# Nanobody design review: flagellar protein FlgN

The target was the flagellar protein FlgN from Burkholderiaceae.

Target sequence: MTRGEAVKRLIMNLRGDLARYEAFGDLLEKQLLAALSHDGVEMSRINAEVLVLAETLSVNLKARRVLAASIVGGDGPATIGDVLAKLSAAPREVLSRESQRFAECVERCKRLNERNAELIVSQQEILQRVFQKGDDLYAPN

Starting nanobody, numbered sequentially along the chain: QVQLQESGGGLVQAGGSLRLSCAVSGITFSEPNLYWYRQAPGKQRELVAIILDDGITGYADSAKGRFTISRDNTKNTVYLQMDNLKPEDTAVYYCNAPDRSGDYWGQGTQVTVSS

Folding the sequences together gives this model.
Amino acid sequence: MTRGEAVKRLIMNLRGDLARYEAFGDLLEKQLLAALSHDGVEMSRINAEVLVLAETLSVNLKARRVLAASIVGGDGPATIGDVLAKLSAAPREVLSRESQRFAECVERCKRLNERNAELIVSQQEILQRVFQKGDDLYAPN
Amino acid sequence: QVQLQESGGGLVQAGGSLRLSCAVSGITFSEPNLYWYRQAPGKQRELVAIILDDGITGYADSAKGRFTISRDNTKNTVYLQMDNLKPEDTAVYYCNAPDRSGDYWGQGTQVTVSS
Repeated sequence: MTRGEAVKRLIMNLRGDLARYEAFGDLLEKQLLAALSHDGVEMSRINAEVLVLAETLSVNLKARRVLAASIVGGDGPATIGDVLAKLSAAPREVLSRESQRFAECVERCKRLNERNAELIVSQQEILQRVFQKGDDLYAPN
Repeated sequence: QVQLQESGGGLVQAGGSLRLSCAVSGITFSEPNLYWYRQAPGKQRELVAIILDDGITGYADSAKGRFTISRDNTKNTVYLQMDNLKPEDTAVYYCNAPDRSGDYWGQGTQVTVSS
């Protein structure tokens, strides 16, 4: 795989998960409403959707790590900053913009999940699965 | 950037009513979901009411039947109508709007209910 192909795949992976994180945030806001309203049926529906999203996000994060390492070419984990340093101006601008939007959506979901955790026992498991560890490929520097 | 400003608090006798307002500015394209919280002295902050961007609302058990949350999109303002107020409703009331760019809070407005 060429560096150009790996960069395109990384950007498309980020864009796909951006949409998933936006949907996740919307679910987390509905979850707080369901918890406040004691709506167990709605809570069960939301939790099922959240589990599917968490699995997909985990798989895509692993793919991003492989793509980033391929682009950087070193030993050990690659950061978004490391990837950006390898790029010419045009793809660097695109990746920088997409990764910033992505980081904002991830931080929104983290804040919403932490807020919900005070009411909902299962939120600690979600926080650990999705937001655990300061990997910058899910929350850029 | 989103800014929130609460108003309408004050001193009221038990059984009375107040209407709180939360003026929202800095919104670009969509109406934020809005949350009313309150915090009494020495207690943890608690959620009172929710209004989502589609107009769906929810209330804490302590607020149901007495409080009504509503939105006026033409004024970018969210209201909390509080009826049949009780001394235990005494608190600082905050509006909150989580957003992609940050978690935004107003300064709060004091509600004091005397018996």

All structures and binding effects here were model predictions, and experiments might show something different.

## 1. G58A + G102L

In CDR2, Gly58 grazed target Leu33, Leu36 and Ser37, while Gly102 in CDR3 grazed target Arg111. The pair was predicted to be very unfavorable for binding, so the starting design remained the running best. No reliable complex emerged, and neither mutation could be blamed individually.

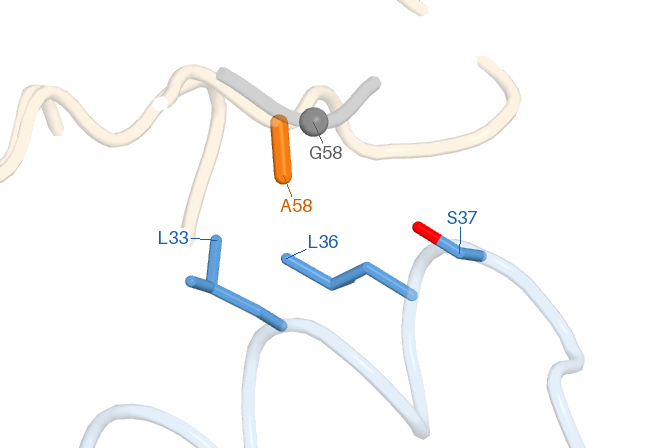
G58A beside target Leu33, Leu36 and Ser37, with the old residue gray, the new one orange and the target's residues blue. Each close-up shows one of several predicted models, with close polar atoms joined by dashes; the text goes by what most predictions agree on, which may be fewer bonds.

## 2. I56D + P98M

Ile56 in CDR2 rested against target Leu33, and Pro98 in CDR3 against target Leu112. The mutations made the predicted interaction stronger, and this variant became the running best.

Asp56 kept the Leu33 contact and formed a salt bridge with target Lys30, as did binder Asp54. Met98 lay across target Arg111 and Leu112. Charge pairing, methionine's longer reach, or both could have helped.

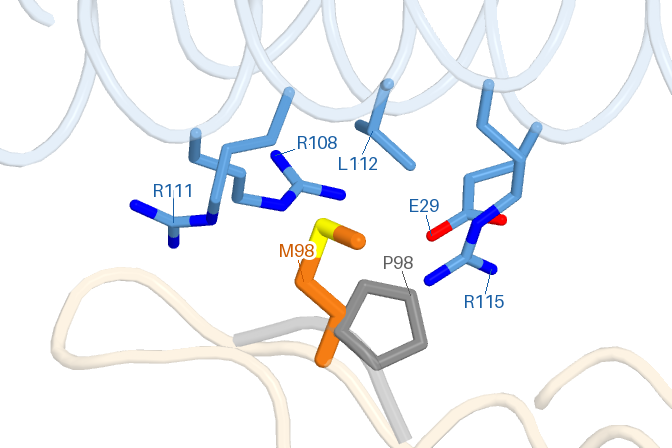
P98M near target Arg111, Leu112 and Arg115.

## 3. G58P + G102D

Gly58 lightly touched target Leu33 and Leu36, and Gly102 target Arg111. The variant's modelled grip was far looser than the running best's. It found no dependable binding position. Proline may have strained the backbone, although its effect could not be separated from the aspartate's.

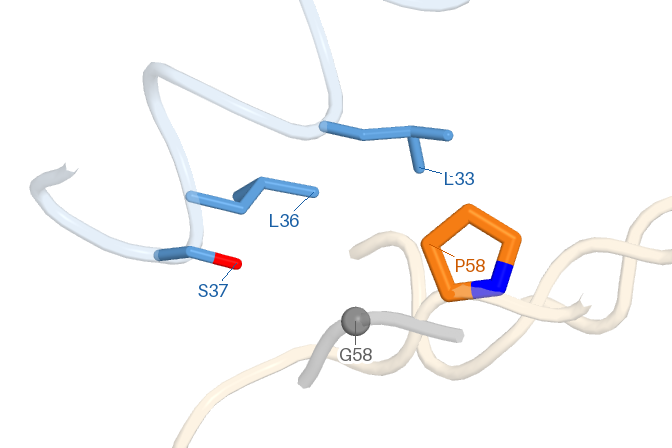
G58P beside target Leu33, Leu36 and Ser37.

## 4. R100E + S101E

In CDR3, Arg100 formed a salt bridge with target Glu22 and lay against target Glu104 and Cys105, close to the target's like-charged Arg101. Binder Ser101 skimmed target Arg111. This variant was predicted to bind worse than the running best.

Glu100 paired with target Arg101 and added contacts with target Arg108 and Arg111, but sat near Glu22, while binder Glu101 approached Glu104. Repulsion between these acids plausibly outweighed the gains.

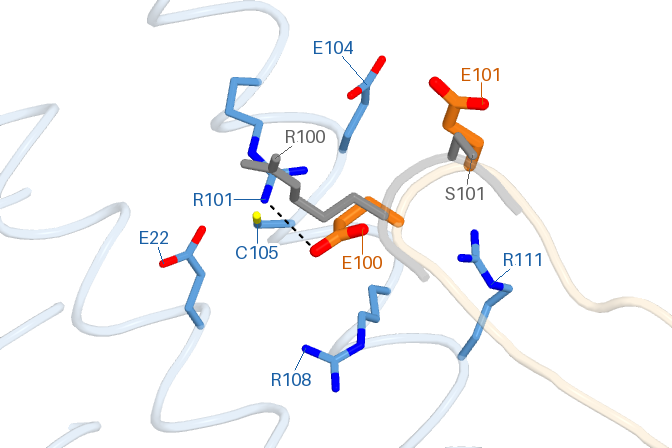
R100E + S101E among target Glu22, Arg101, Glu104 and Arg111.

## 5. M98Q + R100P

Met98 covered target Arg111 and Leu112, and Arg100 engaged target Glu22, Glu104 and Cys105. Applied to the running best, the pair was predicted to be neutral and was not kept.

Gln98 hydrogen-bonded to Arg111 and still met Leu112, while Pro100 leaned on target Glu104 and Arg108. Binder Gly102 gained a backbone hydrogen bond to Arg111. These bonds may have offset the lost salt bridge and binder Ile50's lost contact with target Leu36.

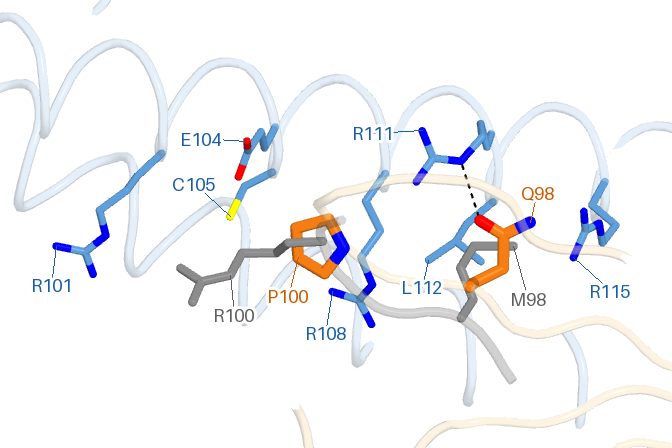
M98Q + R100P among target Glu104, Arg108, Arg111 and Leu112.

## 6. L52F + M98F

Leu52 in CDR2 sat against target Lys30 and Leu33, and Met98 against target Arg111 and Leu112. The variant showed a large loss of predicted affinity. It could not be placed on the target with confidence, perhaps because one or both rigid rings fitted poorly where aliphatic chains had been.

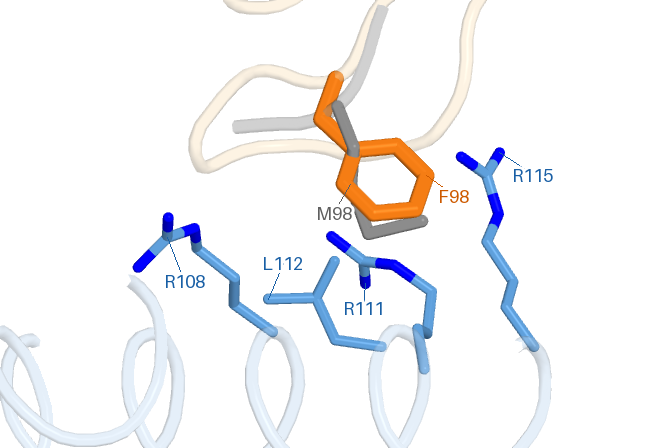
M98F near target Arg111, Leu112 and Arg115.

## 7. D54S + D99N

Asp54 paired with target Lys30, and Asp99 in CDR3 made a backbone hydrogen bond to target Arg111. The mutations were neutral for computed binding and were not carried forward.

Asn99 preserved that bond, as suited a backbone interaction, but Ser54 made no lasting contact. Some contacts with target Glu29 and Leu32 also disappeared, while binder Tyr37 engaged target Arg115, possibly in compensation.

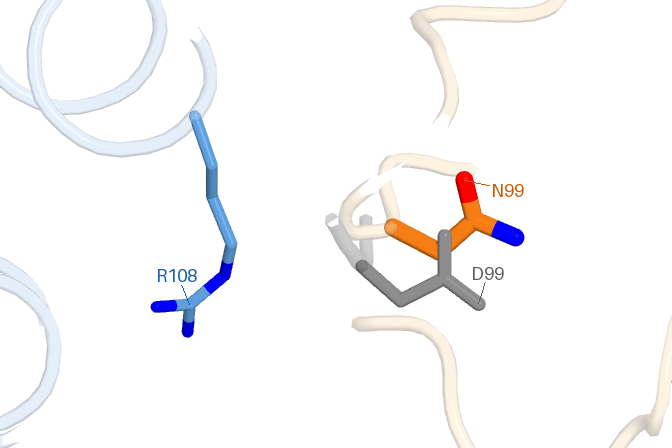
D99N beside target Arg108.

## 8. Y35S + T57L

Tyr35 in CDR1 hydrogen-bonded to target Glu29, and Thr57 in CDR2 brushed target Leu33. Relative to the running best, the pair weakened the predicted interaction.

Leu57 remained peripheral, Ser35 had no stable partner, and binder Asn33, Ile50 and Leu52 lost some packing. Serine was probably too short to stand in for tyrosine, though it was not tested alone.

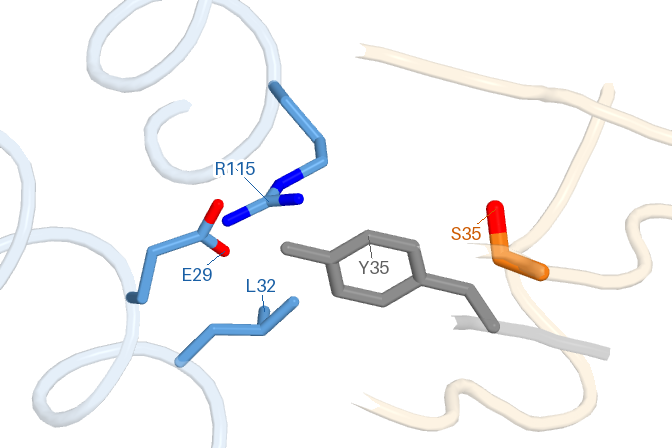
Y35S near target Glu29, Leu32 and Arg115.

## 9. I50Y + D56I

Ile50 in CDR2 nestled against target Leu32, Leu33 and Leu36, while Asp56 engaged target Lys30 and Leu33. The variant's computed grip was much looser than before, with no credible bound arrangement. Ile56 gave up a salt bridge but had been tolerated in the starting design, so crowding by Tyr50 seemed the likelier cause.

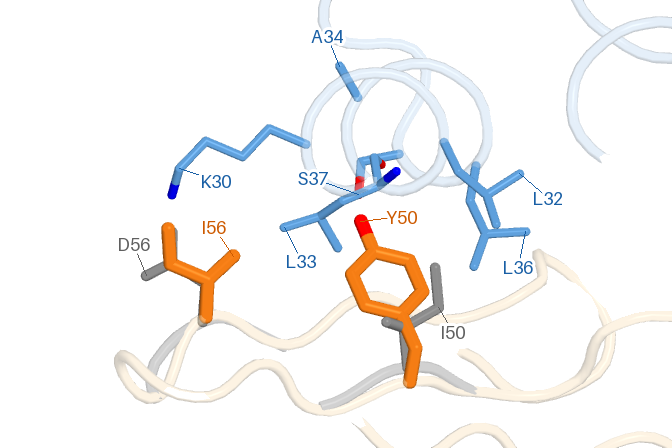
I50Y + D56I laid onto the earlier design's pose, near target Lys30, Leu32, Leu33 and Leu36.

## 10. D56S + M98W

Asp56 paired with target Lys30 and met target Leu33, while Met98 spanned target Arg111 and Leu112. The variant was expected to bind worse than the running best.

Ser56 only grazed Leu33. Trp98 kept methionine's partners, but binder Asp99 lost its backbone bond to Arg111, and binder Asn33 and Leu52 lost some packing. Either the missing charge or the bulky indole could have been responsible.

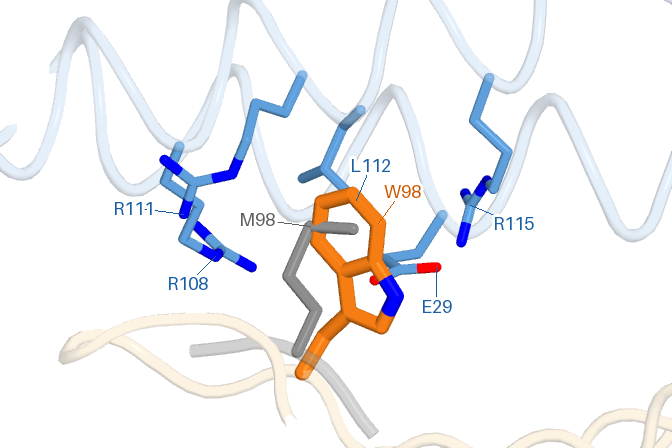
M98W near target Arg111, Leu112 and Arg115.

## 11. I50Y + M98E

Ile50 contacted target Leu32, Leu33 and Leu36, and Met98 contacted target Arg111 and Leu112. Applied to this binder, the pair was predicted to be highly detrimental. No trustworthy complex formed, as in the earlier Tyr50 variant, which added suspicion of tyrosine without clearing Glu98.

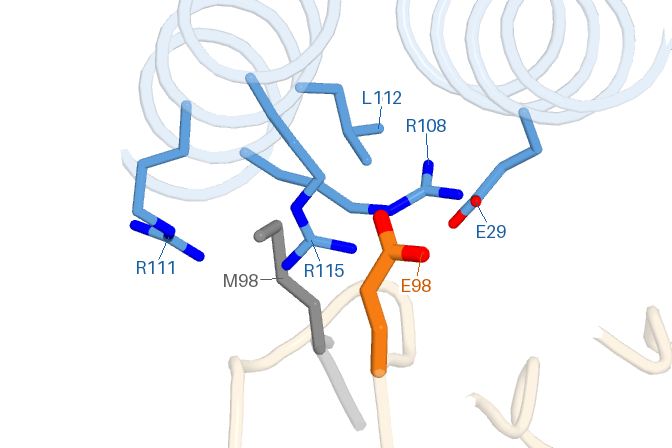
M98E laid onto the earlier design's pose, near target Arg111, Leu112 and Arg115.

## 12. D53R + Y59F

In CDR2, Asp53 had no lasting target contact, and Tyr59 just reached target Leu36. The variant gained predicted affinity and became the running best.

Arg53 formed a salt bridge with target Asp26, despite lying near target Arg108, while Phe59 stayed marginal. The new charge pair was the more visible explanation, but neither mutation was isolated.

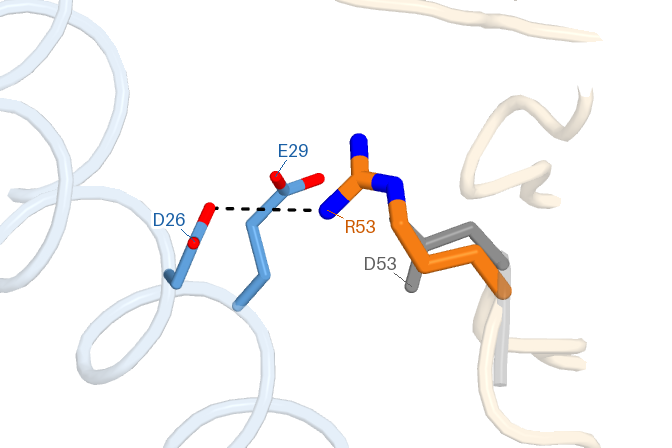
D53R beside target Asp26 and Glu29.

## 13. R100M + G102N

Arg100 now formed salt bridges with target Glu22 and Glu104, and Gly102 still skimmed target Arg111. The pair was unfavorable for predicted binding.

Met100 lay against target Glu104 and Cys105 without charge pairing, and Asn102 hardly met Arg111. Losing the charge or glycine's flexibility may have cost more than new contacts from binder Leu52 and Lys64 returned.

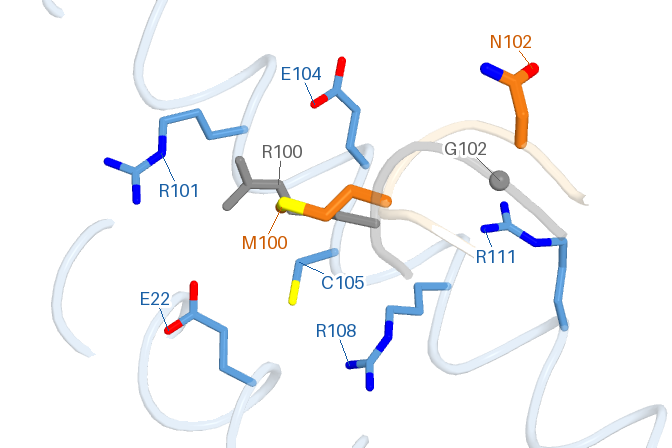
R100M + G102N among target Glu22, Glu104, Cys105 and Arg111.

## 14. Y35F + R100N

Tyr35 hydrogen-bonded to target Glu29 and Arg115 and touched target Leu32, while Arg100 paired with target Glu22 and Glu104. Relative to the running best, the modelled interaction was neither stronger nor weaker, and the variant was set aside.

Phe35 rested on Glu29 and Leu32, Asn100 rested on target Glu104 and Cys105, and binder Asn96 gained a hydrogen bond to Arg115. Neither the hydroxyl at 35 nor the charge at 100 appeared essential.

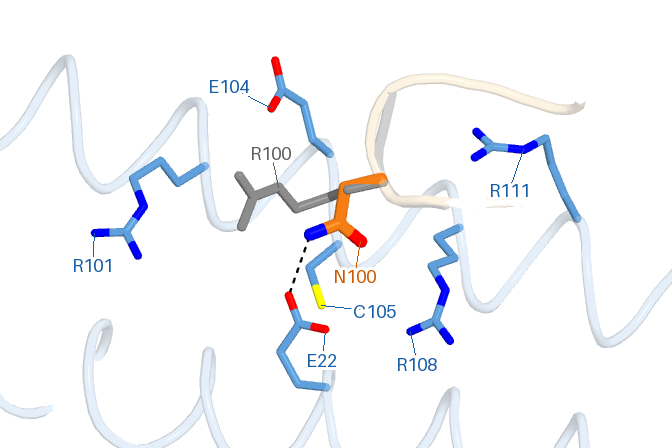
R100N near target Glu22, Glu104 and Cys105.

## 15. I50E + D54S

Ile50 sat on target Leu32, Leu33 and Leu36, and Asp54 paired with target Lys30. The variant's predicted grip was far looser than before.

Glu50 touched the same leucines and hydrogen-bonded to the Leu33 backbone, while binder Ser54 and Leu52 lost Lys30. Since D54S had appeared in a neutral variant, burying a charge among leucines was probably the main penalty.

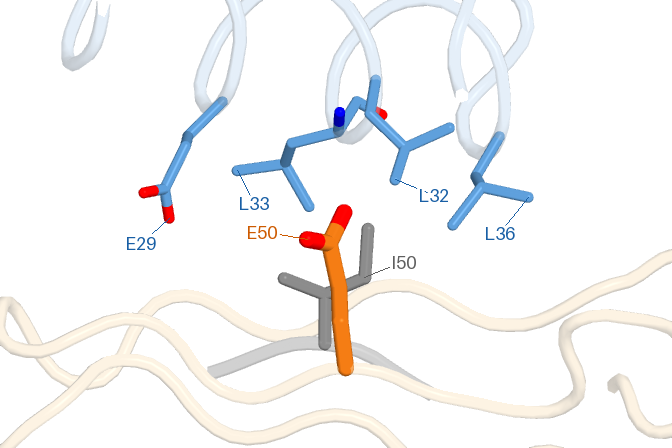
I50E against target Leu32, Leu33 and Leu36.

## 16. N33P + G58A

Asn33 in CDR1 touched and hydrogen-bonded to target Glu29, while Gly58 grazed target Leu33, Leu36 and Ser37. The variant was predicted to bind better and became the running best.

Pro33 stayed against Glu29, and Ala58 settled onto Leu33 and Leu36. Binder Tyr35 lost its Glu29 bond, while binder Asn96 gained one to target Arg115. Alanine's methyl may have filled a small hydrophobic gap, and proline may have steadied CDR1. The result also cast suspicion on G102L in variant 1, although the background differed.

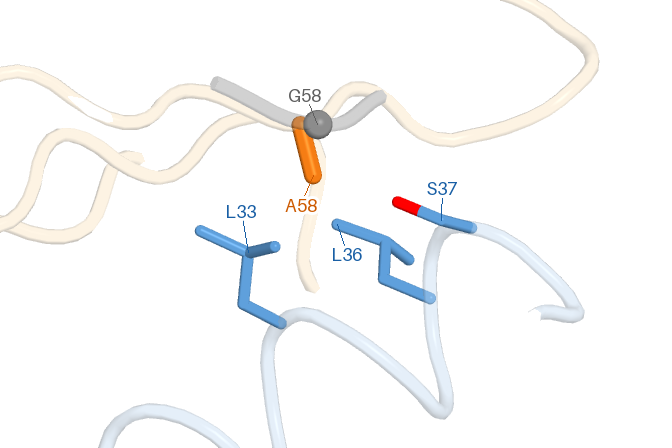
G58A beside target Leu33, Leu36 and Ser37.

## 17. Y35D + A58M

Tyr35 engaged target Leu32 and Arg115, and Ala58 met target Leu33 and Leu36. Applied to the running best, the pair was predicted to be severely detrimental. No well-defined complex remained to explain why, though removing the ring and overfilling position 58 were both plausible causes.

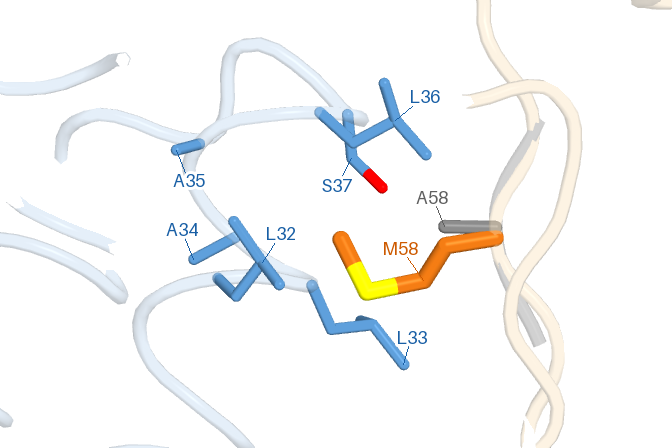
A58M laid onto the earlier design's pose, near target Leu33, Leu36 and Ser37.

## 18. Y35E + I50Y

Tyr35 contacted target Leu32 and Arg115, and Ile50 contacted target Leu32, Leu33 and Leu36. The variant suffered a large loss of predicted affinity.

Glu35 formed a salt bridge with Arg115, while Tyr50 met the leucines and hydrogen-bonded to Arg115 and the backbone of target Glu29. However, binder Leu52 and Asp54 lost target Lys30, and binder Asn96 lost Arg115. The new contacts may have come at the expense of the surrounding fit.

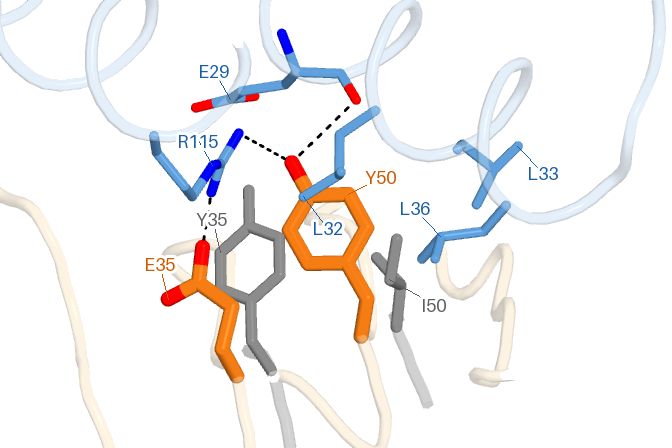
Y35E + I50Y among target Glu29, Leu32, Leu33, Leu36 and Arg115.

## The best design and what FlgN wants from a binder

Variant 16 was the best overall, with far better predicted binding than the start. It carried N33P + D53R + I56D + G58A + Y59F + P98M.

Final sequence: QVQLQESGGGLVQAGGSLRLSCAVSGITFSEPPLYWYRQAPGKQRELVAIILRDGDTAFADSAKGRFTISRDNTKNTVYLQMDNLKPEDTAVYYCNAMDRSGDYWGQGTQVTVSS

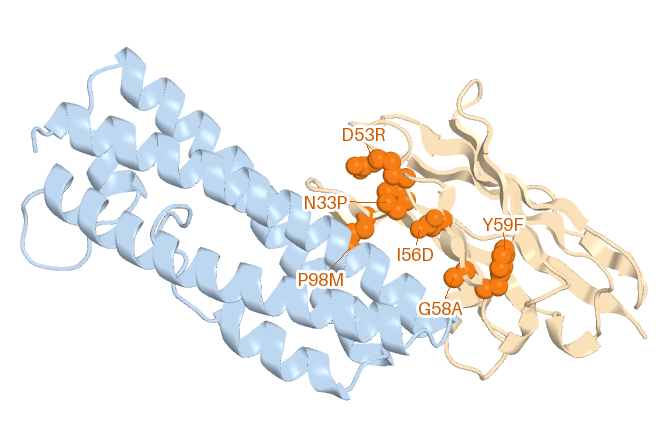
The final complex, with the target pale blue, the binder pale orange and the side chains that differ from the start as orange spheres.

The predictions favored compact hydrophobic side chains against target Leu32, Leu33 and Leu36, supplied by binder Leu47, Ile50, Leu52 and Ala58. Beside this patch, they favored acids at binder positions 54 and 56 facing target Lys30, and an aromatic ring at 35 near target Leu32 and Arg115. Binder Pro33 and Arg53 each arrived in an improving pair, although Arg53's salt bridge was not among the final contacts.

In CDR3, the predictions accepted a flexible methionine or glutamine at 98 over target Arg111 and Leu112, and arginine, proline or asparagine at 100. Hydrogen bonds from binder Asp61 to target His38, binder Asn96 to target Arg115, and the CDR3 backbone to Arg111 completed the interface.

The predictions most clearly disfavored tyrosine or glutamate at binder position 50. Variants also fared worse with small or acidic residues at 35, proline or methionine at 58, aromatics at 52 or 98, glutamates at both 100 and 101, or any tested replacement of Gly102. Because every mutation came with a partner, these preferences remained inferences.